# Side-chain replacements in a minibinder against a Bradyrhizobium IclR family regulator

A loop tyrosine is the only aromatic residue in this site on the target, an IclR family transcriptional regulator from Bradyrhizobium. The sequence shown may cover just one domain of the protein.

Target sequence: NQVPELALARPRPSRLLIAANPSLQRASAEIGDTLFLTVRTGNDTLCVDRRIGVYPIQVLSIEIGARRPLGVSSAGVAILAAMPAQDARKIVTANEKRFEAYQTDVAAVISHVTTARRRGYNMREIGLVQGTKSISTWIKTPDGQPAAAITVSAVRTRLGPRREQEVAEILLREARIIEQAIRG

Starting 65-residue minibinder: MQTFLIRLTEKQFDELHKRLVKLNIHMLILEATPSDDGKELIIRVIIVDDKDVKRFIETYREVKK

Structure prediction before any mutation:
Amino acid sequence: NQVPELALARPRPSRLLIAANPSLQRASAEIGDTLFLTVRTGNDTLCVDRRIGVYPIQVLSIEIGARRPLGVSSAGVAILAAMPAQDARKIVTANEKRFEAYQTDVAAVISHVTTARRRGYNMREIGLVQGTKSISTWIKTPDGQPAAAITVSAVRTRLGPRREQEVAEILLREARIIEQAIRG
Amino acid sequence: MQTFLIRLTEKQFDELHKRLVKLNIHMLILEATPSDDGKELIIRVIIVDDKDVKRFIETYREVKK
Repeated sequence: NQVPELALARPRPSRLLIAANPSLQRASAEIGDTLFLTVRTGNDTLCVDRRIGVYPIQVLSIEIGARRPLGVSSAGVAILAAMPAQDARKIVTANEKRFEAYQTDVAAVISHVTTARRRGYNMREIGLVQGTKSISTWIKTPDGQPAAAITVSAVRTRLGPRREQEVAEILLREARIIEQAIRG
Repeated sequence: MQTFLIRLTEKQFDELHKRLVKLNIHMLILEATPSDDGKELIIRVIIVDDKDVKRFIETYREVKK
């Protein structure tokens, strides 16, 4: 992907944002907890959309525009899990010094990536906000690259094992719909 | 809409969560960090509707006992 000089100076509407809108609306209504849409940018994630759910207690720990090193958030782990392991290790290693601020390390991140790759989604018992859980899965562009993730965050006790599975299934369904919608 | 910084154990937070849902008090969680001794969570929250603030404060105090 080329980045035109003017794109660096002003934001442009993303085909991802347009493609994701119906899925984010549907999933937010169905799940009731806050949804996030996150994109990869270099060795970081960038939050590009957020939908507050209807359940009385909502987790708003990440704002639109927030950047995080890949590996420290549920969304970033999901993105890493969807790429070849060698590529993921390079990024995790490159971000190593940034992990201490988030109370994690390379070994923990690699463990989460490995589990997420096997499972098809990532879940973290302790998210960026203690007392919450996040569930994320990846979204690939037509070239097969894991460019984004869709995430749900909720208070920990709302996401017991059964509900975790139900939410993950919804996110997986919607991720595939978004991938198809990106193609047009 | 009013912002609060509250401090409570995970068990107390779970109880607060249950009570606020029962009372239909809407709360947004912005930050949660452990206390210095690790026994409590320090949580930044917003109570969405001003009419709920008094009831929220009462509920928080009851849970802290």

The binder's first helix lies against that tyrosine, target Tyr55, and reaches target Val155, Arg156 and Thr157. Its second strand pairs with the target backbone from Pro56 to Leu60 and continues toward target Gln130. However plausible, the structures and binding effects described here are computed predictions, not measurements. Each trial modifies the baseline, the best binder so far.

## Trial 1: p.Ala32Lys + p.Leu41Gln

Swapping in p.Ala32Lys + p.Leu41Gln is predicted to weaken binding. Binder Ala32 rests against target Val129 and Gln130 and forms a backbone hydrogen bond with the latter, whereas lysine only grazes this loop. Binder Gln41 trades leucine's packing for a hydrogen bond to target Gln130. Lost packing may be the cost, but neither replacement is isolated.

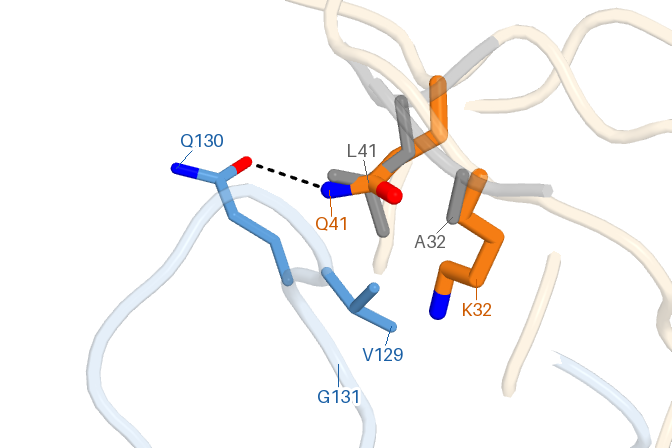
Close-up of p.Ala32Lys + p.Leu41Gln, with old side chains gray, new ones orange, and target Val129, Gln130 and Gly131 blue. Throughout, dashed lines are the polar contacts of just the one model drawn; some don't hold up in repeat predictions, and the text doesn't count them.

## Trial 2: p.Met27Lys + p.Leu28Gln

The p.Met27Lys + p.Leu28Gln variant, built from the baseline, is the weaker predicted binder. Binder Met27 pairs with the backbone of target Pro56 and Gln58 and lies against target Ile57, while binder Leu28 covers target Gln58 and Leu60. Neither new residue keeps a consistent contact, and the binder docks differently. A charged lysine plausibly suits the nonpolar surface of target Ile57 poorly.

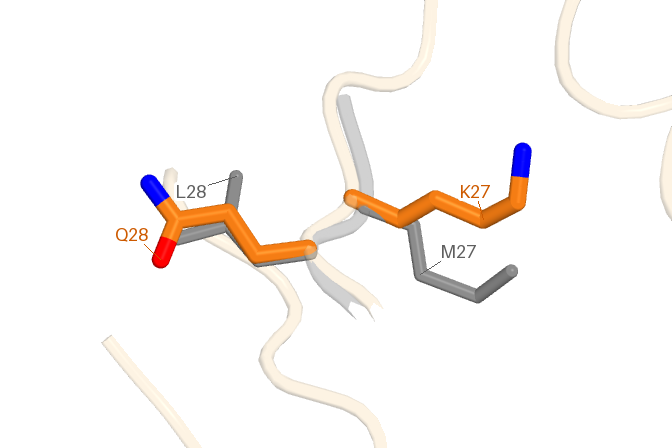
Close-up of p.Met27Lys + p.Leu28Gln, with the old binder laid onto the new pose.

## Trial 3: p.His26Ile

In a word, the prediction for p.His26Ile is worse. Binder His26, in a loop, sits against target Pro56, which isoleucine scarcely reaches. Elsewhere, binder Val21 gains contact with target Ile57, but binder His17 loses its hydrogen bond and packing with target Tyr55. The branched side chain may shift how the binder meets this loop.

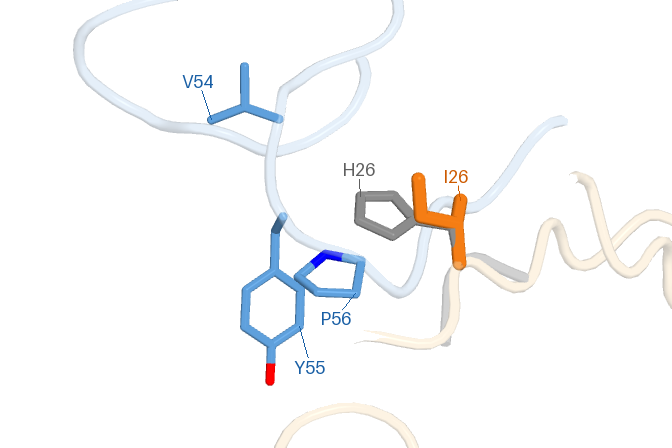
The p.His26Ile replacement beside target Val54, Tyr55 and Pro56.

## Trial 4: p.Leu28Ala

Swapping in p.Leu28Ala is expected to leave an equally good binder. Alanine gives up leucine's contact with target Gln58 but still meets target Leu60, suggesting that this strand position needs little bulk. The starting design remains the baseline.

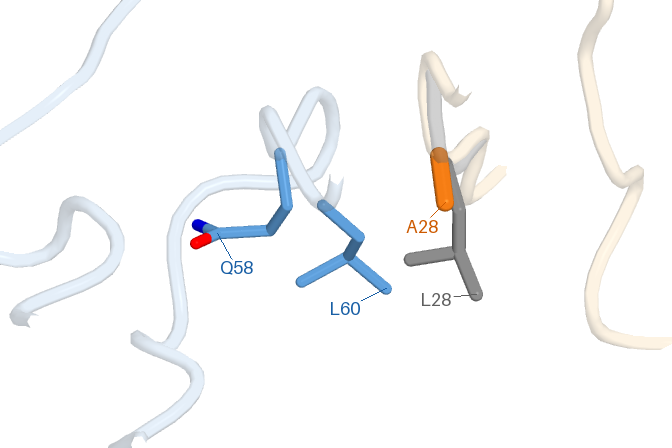
The p.Leu28Ala replacement with target Gln58 and Leu60.

## Trial 5: p.Glu10Trp + p.Ala32Met

The p.Glu10Trp + p.Ala32Met variant is modelled as neither stronger nor weaker than the baseline. On the binder helix, tryptophan exchanges a salt bridge to target Arg156 for packing against that arginine and target Gly131. Binder Met32 contacts target Val129 and Gly131 but lacks alanine's backbone bond to target Gln130. Added packing may offset the lost polar interactions, and neither replacement is kept.

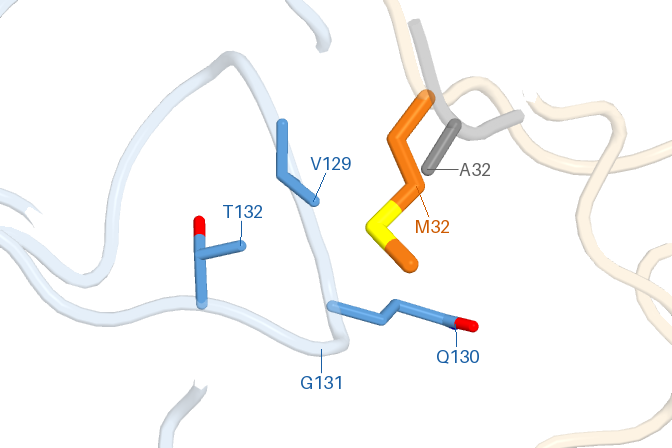
The p.Ala32Met replacement beside target Val129, Gln130, Gly131 and Thr132.

## Trial 6: p.Ile25Val

The computed effect of p.Ile25Val is, in a word, neutral. Either residue in this binder loop only brushes target Pro56 and Ile57, so the smaller size probably matters little. Binder Ala32 loses its packing with target Val129 at no evident cost, and the baseline stands.

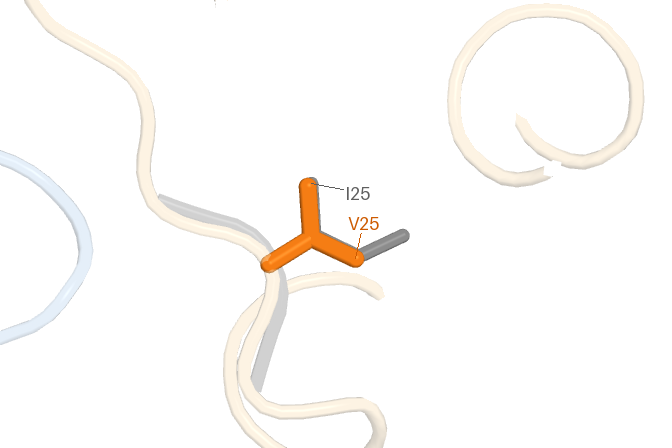
Close-up of p.Ile25Val in the binder.

## Trial 7: p.His26Met + p.Leu30Ser

Introducing p.His26Met + p.Leu30Ser gives a weaker predicted binder. Methionine keeps histidine's contact with target Pro56 and adds target Gln58. Binder Leu30 skims target Leu60, Ser61 and Val129, serine skims only the first, and binder Ala32 stops packing against target Gln130. These small changes do not clearly explain the result.

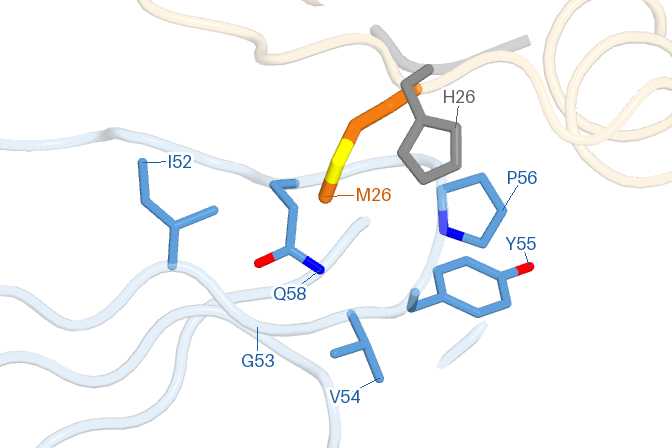
The p.His26Met replacement near target residues including Tyr55, Pro56 and Gln58.

## Trial 8: p.Leu30Thr

Built from the baseline, p.Leu30Thr is predicted to bind about equally well and is not retained. Like serine, threonine keeps only a faint contact with target Leu60, and binder Ala32 again loses its packing with target Gln130. That loss alone is therefore unlikely to explain the preceding trial.

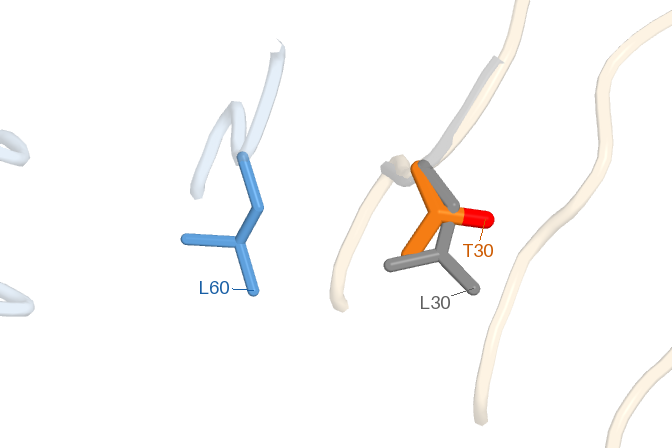
The p.Leu30Thr replacement next to target Leu60.

## Trial 9: p.His17Glu

One word sums up the prediction for p.His17Glu: neutral. Glutamate reproduces histidine's hydrogen bonds to target Tyr55 and Thr157 and its packing against target Tyr55, Ile57 and Val155. Binder Val21 gains packing with target Pro56, while binder Ala32 loses it with target Gln130. Reach and hydrogen bonding appear to matter more than a ring at this helix position. The baseline keeps histidine.

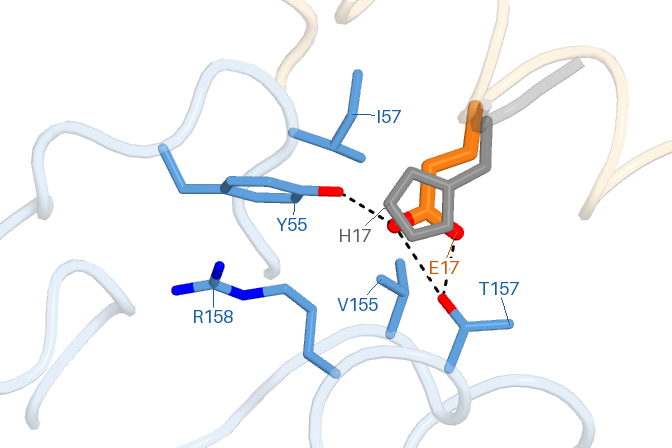
The p.His17Glu replacement among target Tyr55, Ile57, Val155, Thr157 and Arg158.

## Trial 10: p.Ala32Ser

Swapping in p.Ala32Ser is predicted to strengthen binding. Serine preserves alanine's fit against target Val129 and Gln130, and where alanine bonds backbone to backbone, serine offers its hydroxyl to the main chain of target Gln130. A small polar group seems well matched to this close approach. The variant becomes the baseline.

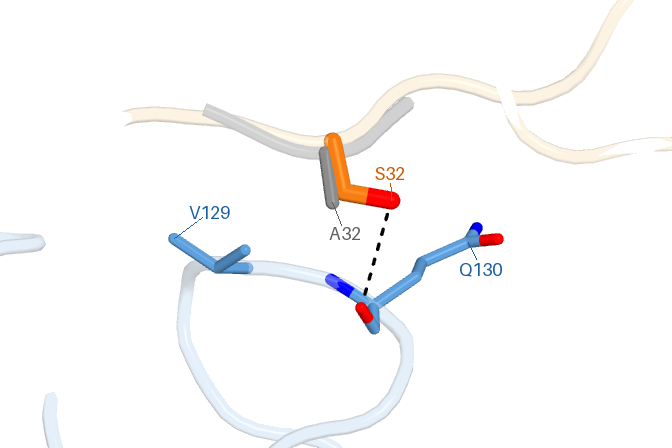
The p.Ala32Ser replacement with target Val129 and Gln130.

## Trial 11: p.Phe13Tyr

The p.Phe13Tyr variant, made from the new baseline, is the weaker binder by prediction. In that baseline, binder Phe13 lightly touches target Gly131 and Val155, whereas tyrosine only grazes target Gln130. Binder Asp14 gains contact with target Thr157, but binder His17 lets go of target Tyr55, and binder Ser32 of target Val129. The added hydroxyl may be hard to accommodate without moving the helix.

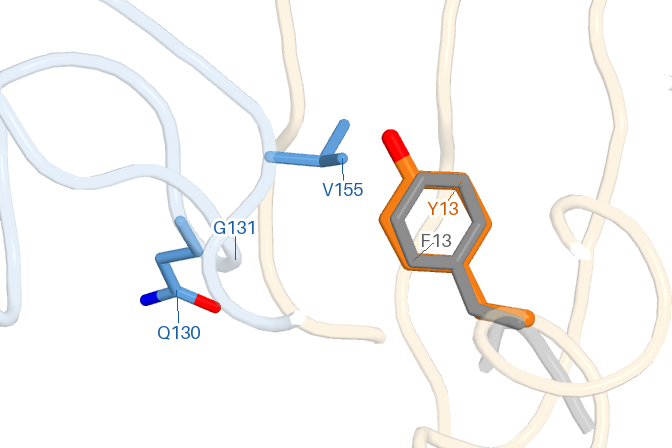
The p.Phe13Tyr replacement near target Gln130, Gly131 and Val155.

## Trial 12: p.Leu30His

In a word, p.Leu30His is computed to be worse. In the current baseline, binder Leu30 rests against target Leu60, while histidine makes only glancing contacts with target Leu60, Ser61 and Glu63. A rigid polar ring probably fits this aliphatic neighbor less well.

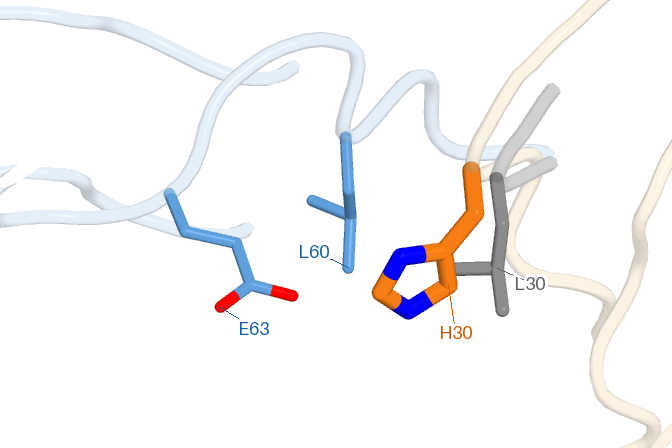
The p.Leu30His replacement with target Leu60 and Glu63.

## Trial 13: p.Ile29Val + p.Leu30Val

Introducing p.Ile29Val + p.Leu30Val is expected to leave a weaker binder. Binder Val29 retains the backbone bonds to target Gln58 and Leu60 and the contact with target Val59, but loses target Ile57. Binder Val30 loses leucine's close fit against target Leu60. Strand pairing apparently benefits from side-chain packing, although each replacement's share is unknown.

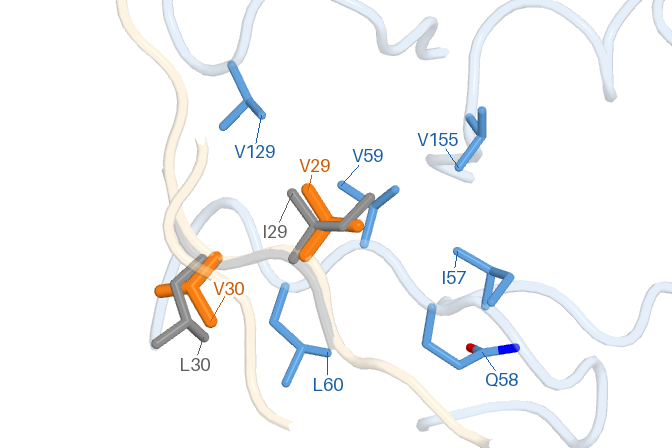
The p.Ile29Val + p.Leu30Val pair with target Ile57 through Leu60, Val129 and Val155.

## Trial 14: p.Glu10Leu + p.Leu28Gln

The p.Glu10Leu + p.Leu28Gln variant is a stronger predicted binder than the baseline, and both replacements are carried forward. Binder Leu10 lies against target Arg156 in place of the salt bridge, and binder Gln28 keeps contact with target Leu60 but not Gln58. Binder Phe13 and Asp14 gain packing with target Gly131 and Thr157, respectively. The helix may sit more snugly, though neither replacement can be credited alone. Because glutamine is tolerated here, p.Met27Lys is the likelier liability in trial 2.

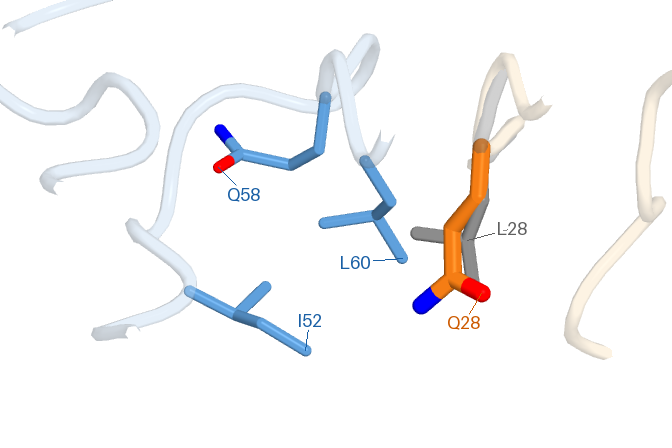
The p.Leu28Gln replacement beside target Ile52, Gln58 and Leu60.

## Trial 15: p.Ile43Tyr

The one-word prediction for p.Ile43Tyr is better. Binder Ile43, on the third strand, has no lasting contact with the target. The longer tyrosine reaches target Val129 and hydrogen bonds to the backbone of target Gln130. This added attachment plausibly outweighs the contact lost between binder Ile29 and target Val59. The variant becomes the baseline.

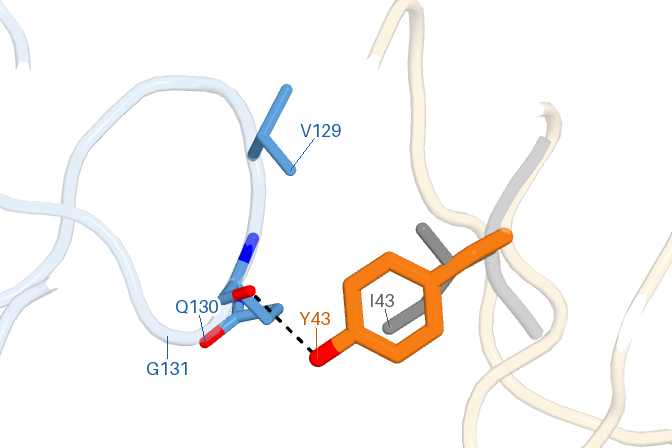
The p.Ile43Tyr replacement with target Val129, Gln130 and Gly131.

## Trial 16: p.Phe13Tyr + p.Met27Asp

Swapping in p.Phe13Tyr + p.Met27Asp is predicted to leave a far weaker binder. Tyrosine loses phenylalanine's packing with target Gly131 and Val155. Binder His17 loses its hold on target Tyr55 and its hydrogen bond to target Thr157, although binder Val21 gains target Ile57. Aspartate preserves methionine's backbone bonds and contact with target Ile57, but brings a charge to that nonpolar residue. Both replacements may contribute, echoing trials 2 and 11.

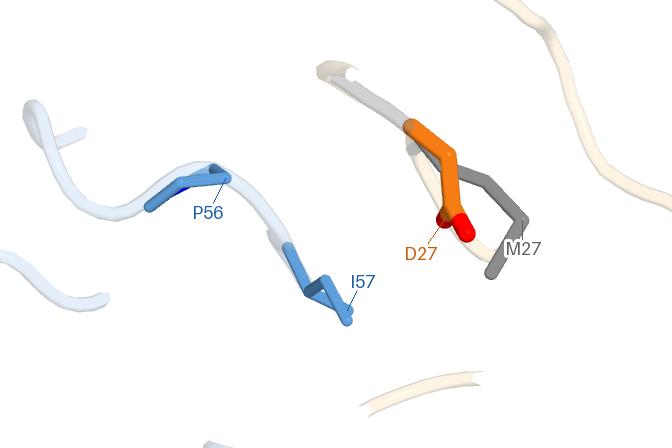
The p.Met27Asp replacement beside target Pro56 and Ile57.

## The resulting design: p.Glu10Leu + p.Leu28Gln + p.Ala32Ser + p.Ile43Tyr

The best design comes from trial 15. It is predicted to bind far better than the starting design, with a confidently modelled interface.

Final sequence: MQTFLIRLTLKQFDELHKRLVKLNIHMQILESTPSDDGKELIYRVIIVDDKDVKRFIETYREVKK

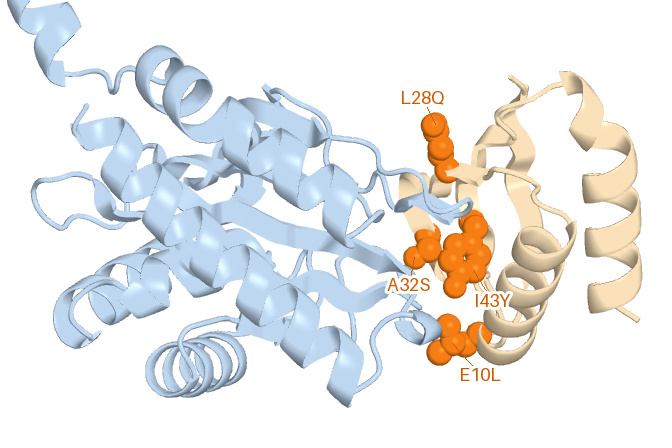
The final complex, with the target pale blue, the binder pale orange and side chains that differ from the start as orange spheres.

## What the target wants from a binder

The predictions favor a binder strand paired with target Pro56 to Leu60, with nonpolar Met27 and Ile29 on the binder covering target Ile57. On the binder helix, they favor Phe13 against target Gly131 and Val155, and histidine or glutamate at position 17 to bridge target Tyr55 and Thr157. The backbone of target Gln130 is best served by hydroxyl groups, from a small binder Ser32 nearby and a long binder Tyr43 farther away.

Binder positions 10 and 28 appear more permissive: leucine and glutamine are favored together, and the salt bridge from position 10 seems dispensable. The predictions disfavor binder Tyr13, Ile26 and His30. On the less direct evidence of paired replacements, they also argue against a charge at binder position 27, lysine at 32, and shortening positions 29 and 30 together.